Client: The target is ornithine cyclodeaminase from Pentapetalae: MASSATNPNPSNHTNSAPISPVFITTESLHSILSHHILIQHFHTSLPTVSSSLHTPIRQIHEISRSSSLLLMPSWSTSPSLPFTGVKLVTYFPQNSSINLPGIHASYVLFSSTTGQTLASTDGTVLTLYRTSCVSGLASNILAREDSQVLVMVGAGALAPHLIKAHLAARPSLRKETMRECDDEAIKRGRVFVDNEAALVEAEELVGAIERGVIDKKDVGFLVDLIKGDNIGRRNPEEITVFKSVGSAVVDILAAQLVYEGYVKSA

The starting nanobody is: QVQLVESGGGLVQPGGSLRLSCVASGFTLGNDVMNWFRQAPGKEREFVAGVVIGVGITYYADSVKGRFTVSRDDAKNTVYLQMNSLKPEDTGVYYCKRRDLSTKDKLWGQGTQVTVSS

Computed backbone of the complex, before any changes:
């Protein structure tokens, strides 16, 4: 994979010419990204960005009684990821009555060095790519030797339509991959999540912890599976459960690939 | 009248160095992405290295990282490619390419030949 940006210009004289932010179209996203490339990027990057990548808790602002604006910022101080970004999301669940999606998103990327706006792009499509790739990566690690994987995908209550539509387009999963996880499956299975926010945001898991079905210290994390610090599935009889709530980490990593692909193109 | 002119190519032994120049005329470098590509005989052009001029972000193909450096001289309206530790695999025609970030217009130079051979 081509390396990301690593150093500033060697000149000590800053040429602060204005730079036009680019809009990277949905068509360009599809031409730059593939599921294979993005999965590999996550596999390589997630273990290595932890010390420099900051992902504060998302902000939620009510637009009206039933609609919201969500801001999901993240930034990195690493020379290999010198970017600041924010995913901007509107949540309008009443849109189902007029046959529109309830969730719409844009992503904006900035330089962490100068603060200049670099690009904006379709945050909805970006989210589809990164969600499917997180799910695919987790499923590959947890299920590749055998039988049943219970995959729970979600960004809490705020992104259900996007996740359901994406999972419905993936017919290779078994029928059990799309069910709500009951207490018996959680109790008998080994539970993994994409990030720590799931311990607060994933209602099924939070309820099970509160009822004592599982101790939160026993919940595993995707990054530890990738690093091999958690072996995941230990035998063919175990049920593994993966719950995803989404993360600004995978948003900015996807945006990095999109921007770098855009600027490198012929 | 808008053009890019590359220079500095030549024949060099393995392990040697060359510095390529790309002089822009008819516009001022500022709101541009400036990339170097190369093309070996019988192969497609491949990305080598580049810079987003306004912000100074540089990036490199894995095959050249650590050996090649992109820089610029704004007074001379020029982008450079410093190539060190050259290998026979670096042989090809090197092209400078500009993308205007406002208009998305693309502009290619005519190329300069680099040959790494004993």
């Amino acid at each position: 994979m081509a390396s990301s940006a690593t150093n500033p210009n060697p000149s000590n004289h800053t040429n602060s010419a204005p730079i036009s932010p680019v809009f990277i179209t949905t068509e360009s996203l599809h031409s730059i990204l593939s599921h294979h490339i993005l999965i590999q990027h996550f596999h390589t990057s997630l273990p290595t960005v932890s010390s420099s990548l900051h992902t504060p808790i998302r902000q939620i602002h009510e637009i009206s009684r039933s609609s919201s604006l969500l801001l999901m910022p993240s930034w990195s101080t690493s020379p290999s990821l010198p970017f600041t970004g924010v995913k901007l999301v509107t949540y309008f669940p009443q849109n189902s009555s007029i046959n529109l999606p309830g969730i719409h998103a844009s992503y904006v990327l900035f330089s962490s060095t100068t603060g200049q706006t670099l690009a904006s792009t379709d945050g909805t499509v970006l989210t589809l790519y990164r969600t499917s790739c997180v799910s695919g990566l987790a499923s590959n690690i947890l299920a590749r030797e055998d039988s049943q994987v219970l995959v729970m995908v979600g960004a809490g209550a705020l992104a259900p339509h996007l996740i359901k539509a994406h999972l419905a387009a993936r017919p290779s999963l078994r029928k059990e991959t799309m069910r709500e996880c009951d207490d018996e499956a959680i109790k008998r299975g080994r539970v993994f999540v994409d990030n720590e926010a799931a311990l607060v945001e994933a209602e099924e898991l939070v309820g099970a912890i509160e009822r004592g079905v599982i101790d939160k210290k026993d919940v595993g994390f995707l990054v530890d599976l990738i690093k091999g610090d958690n072996i995941g599935r230990r035998n063919p009889e175990e049920i593994t459960v993966f719950k995803s709530v989404g993360s600004a980490v995978v948003d900015i990593l996807a945006a990095q690939l999109v921007y770098e692909g855009y600027v490198k193109s012929a | 009248q808008v053009q890019l002119v590359e220079s500095g190519g030549g024949l060099v032994q393995p392990g040697g160095s060359l510095r390529l120049s790309c002089v822009a005329s008819g516009f001022t470098l500022g709101n541009d992405v400036m990339n170097w590509f190369r093309q070996a005989p019988g192969k497609e052009r491949e990305f080598v290295a580049g810079v987003v001029i306004g912000v100074g972000i540089t990036y490199y193909a894995d095959s050249v990282k650590g050996r090649f450096t992109v820089s610029r001289d704004d007074a001379k309206n020029t982008v450079y490619l410093q190539m060190n530790s050259l290998k026979p695999e670096d042989t090809g025609v090197y092209y400078c390419k500009r993308r205007d970030l406002s208009t998305k217009d693309k502009l290619w130079g005519q190329g300069t030949q680099v040959t790494v051979s004993s």

Consultant: All structures and binding effects discussed here are predictions from computer-built interfaces, not measurements.

Client: Numbering each chain sequentially, the first mutant is Asn31Tyr/Val55Ile. The binder's Asn31, in CDR1, touches target Ile19 and hydrogen-bonds to Ser20, while its Val55, in CDR2, meets target Ile19, Gln116 and Leu118. What does this do to binding?

Consultant: Predicted binding is greatly reduced, and no reliable pose emerges. Tyrosine may be too bulky to keep the Ser20 bonds, but either mutation could be responsible.

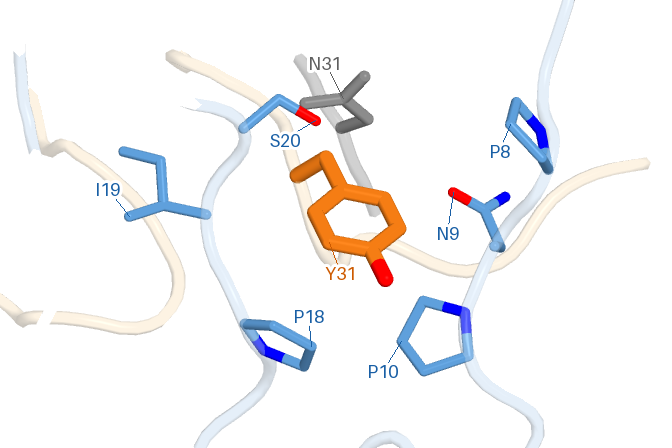
Asn31Tyr beside target Ile19 and Ser20, with the old side chain gray, the new one orange and target residues blue. These views use one predicted model apiece and draw its polar contacts as dashes; a bond that most other predictions lack is treated as absent in the text.

Client: Leu101 in CDR3 rests against target Ile19. Is Leu101Val an upgrade?

Consultant: No, a predicted downgrade. The mutant's placement is uncertain, but the shorter valine plausibly fails to reach that hydrophobic partner.

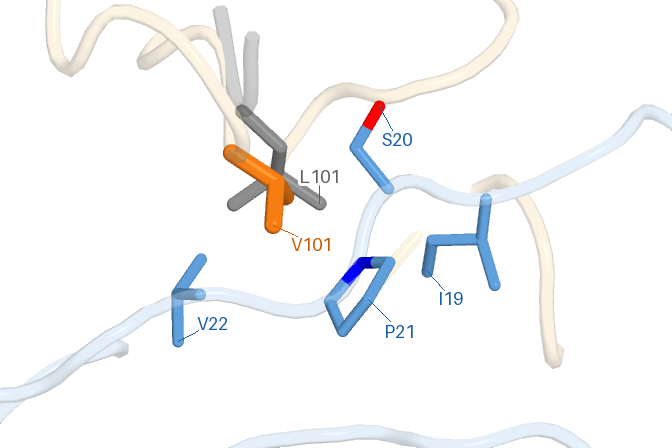
Leu101Val overlaid on the earlier pose, near target Ile19 to Val22.

Client: Its neighbour Ser102 only grazes target Ser20. Is Ser102Tyr enhancing, neutral or detrimental?

Consultant: Strongly detrimental to modelled affinity, with no dependable pose. A lightly engaged position may still lack room for an aromatic ring.

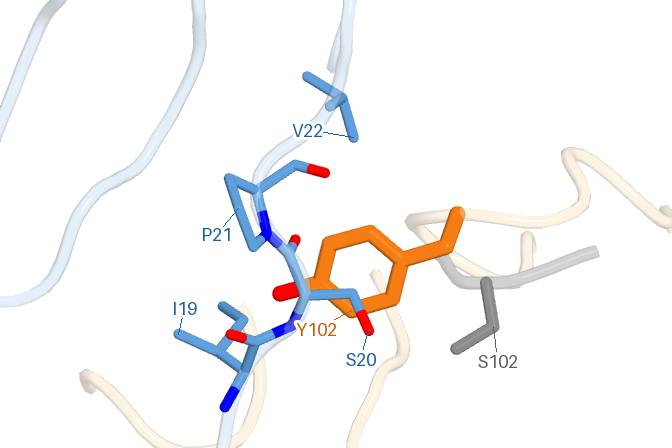
Ser102Tyr overlaid on the earlier pose, near target Ser20 and Pro21.

Client: Gly56 in CDR2 has no lasting contact with the target. Can Gly56Asp out-bind the running best, still the starting design?

Consultant: Yes, it is predicted to, and it becomes the running best. Asp56 makes no steady contact either, but the binder shifts, bringing its Val55 against target Ser111 and its Ile57 against target Leu118. Replacing a flexible glycine may help indirectly by shaping the loop.

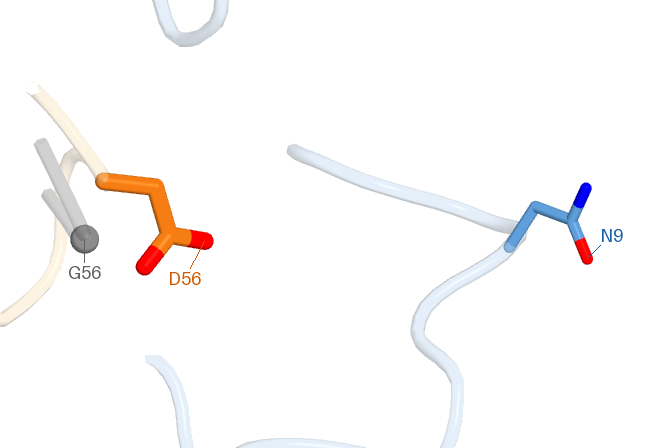
Gly56Asp, shown with target Asn9.

Client: On that background, what is the effect of Gly54Ser/Ile57Val? In CDR2, Gly54 brushes target Ile19 and Gln116, and Ile57 lies against target Phe83 and Leu118.

Consultant: Much weaker predicted binding, without a trustworthy pose. Serine might put a polar group against a greasy surface, or valine might lose reach toward Phe83. The pair doesn't separate these possibilities.

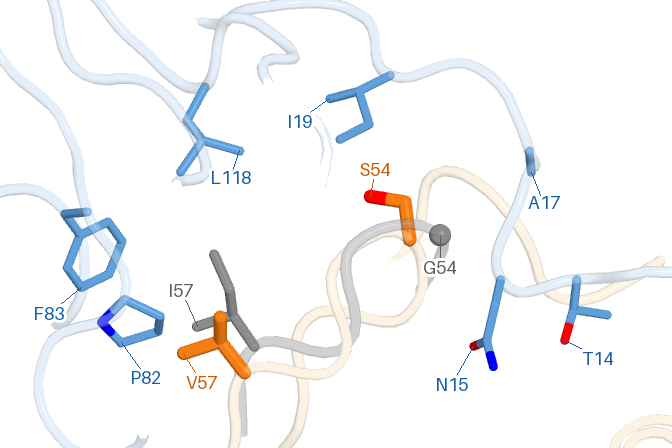
Gly54Ser/Ile57Val with target Ile19, Phe83 and Leu118.

Client: The binder's Val55 now sits among target Ile19, Ser111, Gln116 and Leu118. Is Val55His an upgrade?

Consultant: No, a large computed downgrade. No clear pose is found, though the larger, more polar histidine probably fits poorly between the aliphatic side chains of Ile19 and Leu118.

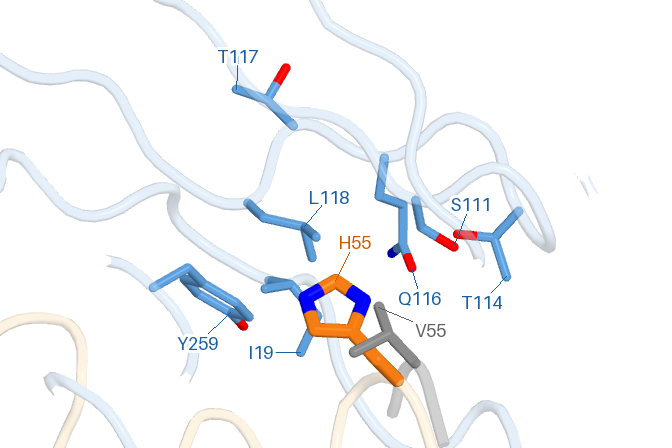
Val55His among target Ile19, Ser111, Gln116 and Leu118.

Client: Arg99 in CDR3 leans on target Tyr262 and hydrogen-bonds to that residue's backbone and to Ser265. How would you classify Arg99Tyr?

Consultant: Highly detrimental in the prediction, leaving the pose unresolved. Arginine offers several hydrogen-bond donors on a long, flexible arm, an arrangement that a rigid phenol probably cannot reproduce.

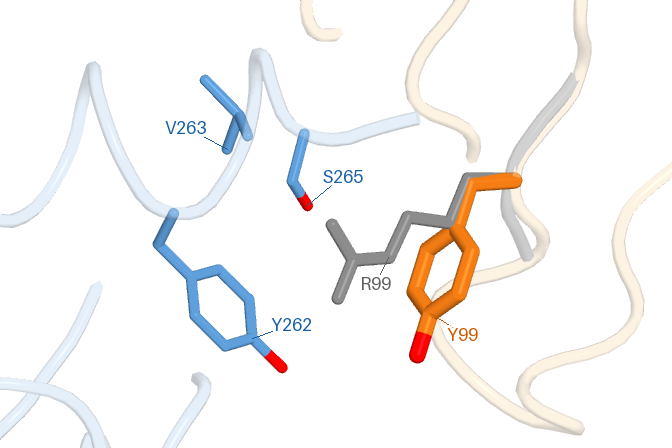
Arg99Tyr superimposed on the earlier pose, with target Tyr262, Val263 and Ser265.

Client: Ile53Met/Arg99Phe replaces the same arginine along with CDR2's Ile53, which has no steady target partner. Can it out-bind the running best?

Consultant: No, it is expected to fall far short, and it has no convincing pose. Phenylalanine's side chain cannot make arginine's hydrogen bonds, although the methionine may also contribute.

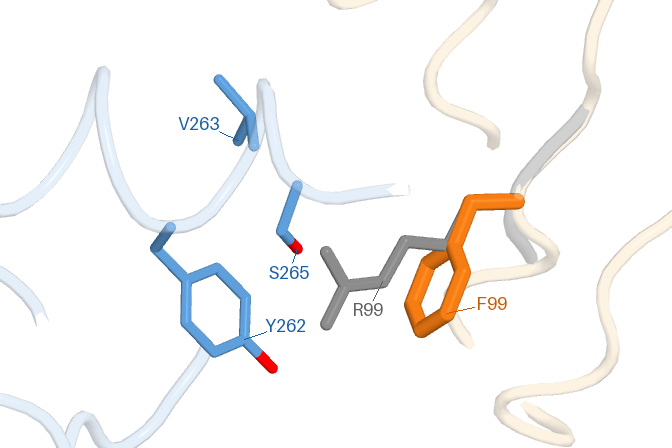
Arg99Phe superimposed on the earlier pose, with target Tyr262, Val263 and Ser265.

Client: Summarise the consequence of Asn31Asp/Gly54Ala. The binder's Asn31 touches target Ile19 and bonds to Ser20, while its Gly54 skims target Ile19 and Gln116.

Consultant: Enhanced binding is predicted, so both mutations join Gly56Asp in the running best. Asp31 keeps asparagine's packing and its bonds to the Ser20 backbone and side chain, and Ala54 settles against Ile19. Elsewhere, binder Tyr59 gains target Glu260, and binder Val55 loses target Gln116.

Aspartate is close to asparagine in shape, while alanine adds a small nonpolar group beside a hydrophobic residue. That could explain why they fare better than the earlier pairs containing tyrosine and serine, but neither can be credited alone.

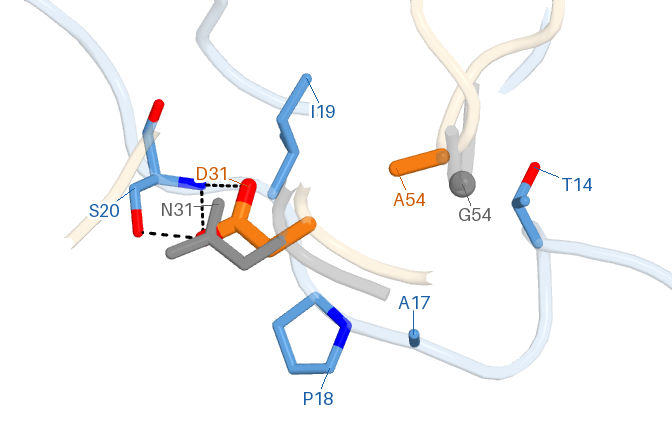
Asn31Asp/Gly54Ala beside target Pro18, Ile19 and Ser20.

Client: Lys97 in CDR3 hydrogen-bonds to the backbones of target Ser265 and Ala266, and lies against the latter. Is Lys97His an upgrade?

Consultant: No, more of a sidegrade in predicted binding, so lysine stays. His97 still touches Ala266 but loses the hydrogen bonds. The binder's Trp108 now reaches Ala266, and its Arg99 trades a bond to the target's Tyr262 side chain for one to the Ser265 backbone. These adjustments may offset the loss.

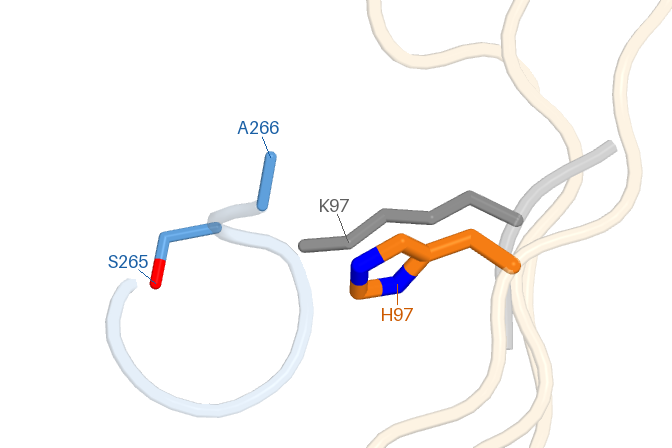
Lys97His beside target Ser265 and Ala266.

Client: In CDR2, Ile57 now contacts target Phe83, and Tyr59 lies along the target helix at Glu260, Val263 and Lys264. Is Ile57Ser/Tyr59Val enhancing, neutral or detrimental?

Consultant: Detrimental to computed affinity. Val59 keeps the same helix partners, while Ser57 gives up Phe83 for a hydrogen bond to target Tyr259. The pose moves, binder Val55 exchanges target Ile19 and Ser111 for Gln116, and binder Arg99 makes the same trade as before. The new polar contacts may not repay the lost hydrophobic packing, though neither mutation is isolated.

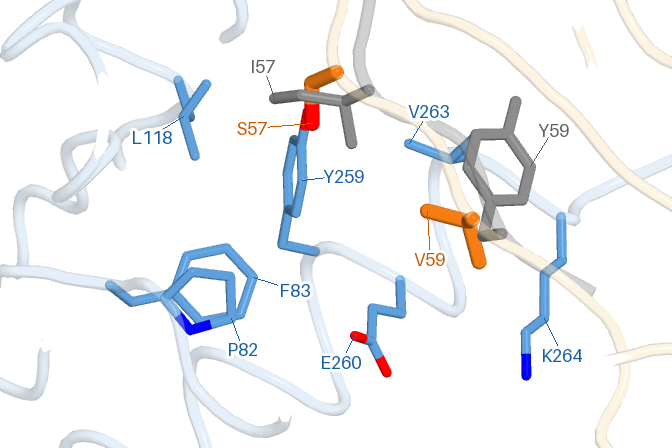
Ile57Ser/Tyr59Val with target Phe83, Tyr259, Glu260, Val263 and Lys264.

Client: The binder's Arg99 still bonds to target Tyr262 and Ser265. Can Arg99Phe alone out-bind the running best?

Consultant: No, its predicted binding falls far short, again with no settled pose. The mutation is therefore damaging even without Ile53Met. Both aromatic replacements fare badly, which suggests that arginine's reach and hydrogen bonding matter.

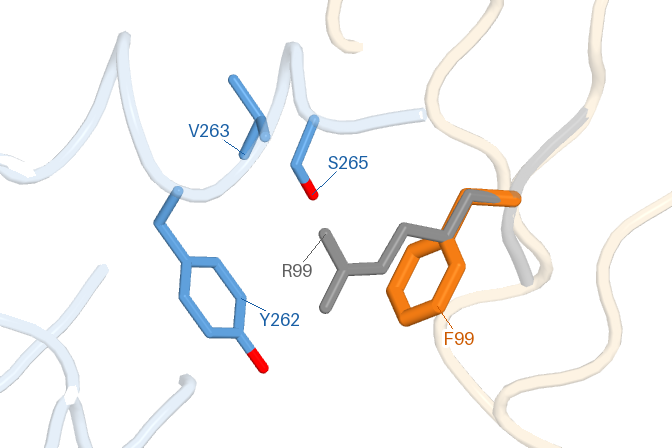
Arg99Phe placed on the earlier pose, near target Tyr262, Val263 and Ser265.

Client: Val52 in CDR2 touches target Val263. What follows from Val52Ile?

Consultant: Reduced binding, as modelled. Ile52 keeps Val263 and adds target Tyr259, and binder Ile57 picks up target Pro82, but binder Tyr59 loses target Glu260. The extra bulk may disturb the fit along the helix, so touching more residues need not help.

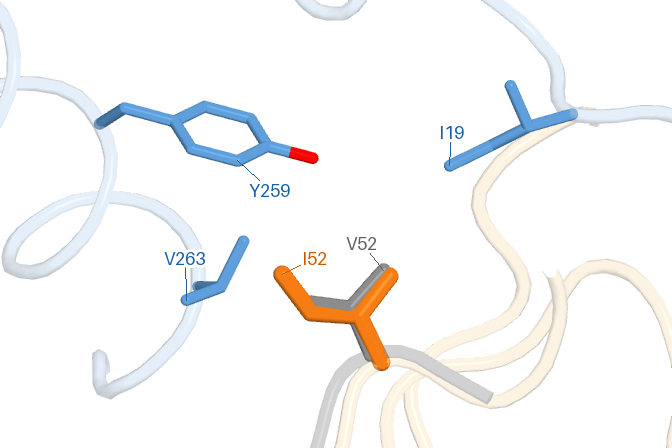
Val52Ile with target Ile19, Tyr259 and Val263.

Client: Is Ile53Arg an upgrade? This CDR2 isoleucine makes no persistent target contact.

Consultant: No, a steep predicted downgrade, with no credible pose. Target contacts don't explain it. Isoleucine may support the loop's own structure in a way that a long, charged side chain cannot.

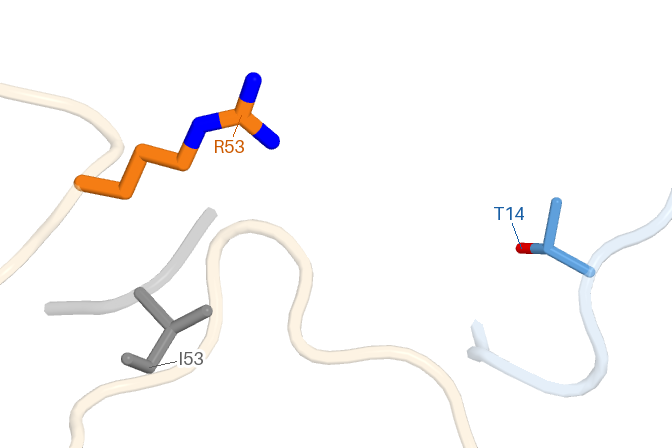
Ile53Arg, shown with target Thr14.

Client: The binder's Tyr59 rests on target Glu260, Val263 and Lys264. How would you classify Tyr59Leu?

Consultant: Enhancing, by prediction, and it is carried forward. Leu59 keeps the same partners, binder Trp108 gains target Ala266, and binder Arg99 swaps its bond to the target's Tyr262 side chain for one to the Ser265 backbone. Those changes also accompany the neutral Lys97His, so they hardly explain the gain. Leucine may simply fit the helix surface better than the broad ring does.

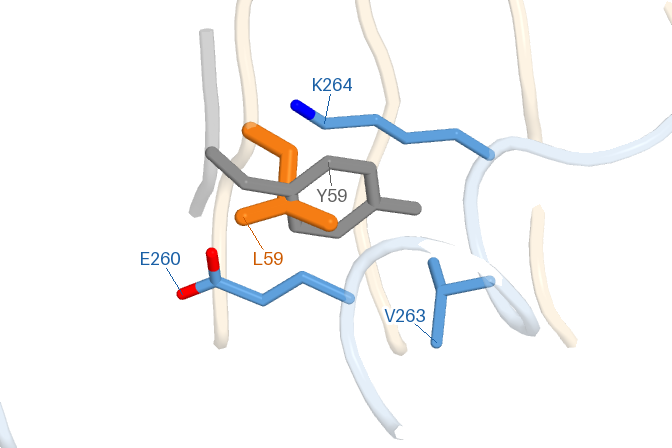
Tyr59Leu against target Glu260, Val263 and Lys264.

Client: Which design is best overall?

Consultant: Asn31Asp/Gly54Ala/Gly56Asp/Tyr59Leu, which has a confidently modelled interface and is predicted to bind far better than the start. Its sequence is: QVQLVESGGGLVQPGGSLRLSCVASGFTLGDDVMNWFRQAPGKEREFVAGVVIAVDITLYADSVKGRFTVSRDDAKNTVYLQMNSLKPEDTGVYYCKRRDLSTKDKLWGQGTQVTVSS

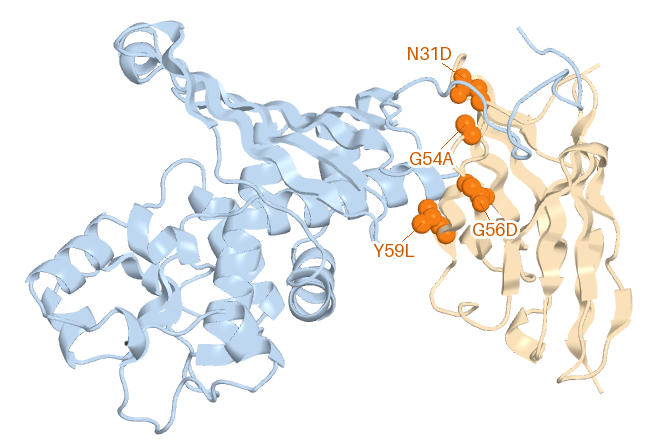
The whole final complex, with the target pale blue, the binder pale orange and side chains that differ from the start as orange spheres.

Client: What does this target want from a binder?

Consultant: Around target Ile19 and Ser20, the predictions favor a compact hydrogen-bonding residue at binder position 31, supported by nonpolar Ala54, Val55 and Leu101. Val55 also reaches target Ser111 and Leu118, and binder Ile57 covers target Phe83. Within CDR2, aspartate is favored at 56 and isoleucine is best kept at 53, although neither steadily touches the target.

Along the target helix around Val263, they favor moderately sized aliphatic side chains, with valine at binder position 52 and leucine at 59. The binder's Val33, Asn35 and Phe47 also meet this helix but are untested. Binder Arg99 appears important for bonding to target Tyr262 and Ser265, while the binder's Phe37, Lys97, Lys106 and Trp108 surround target Ala266, with histidine tolerated at 97.

The predictions argue against aromatic replacements at binder positions 99 and 102, histidine at 55, arginine at 53, extra bulk at 52 and a shorter side chain at 101. Tyrosine at 31, serine at 54, isoleucine at 55, smaller residues at 57 and valine at 59 are also suspect, but that evidence comes only from paired mutations.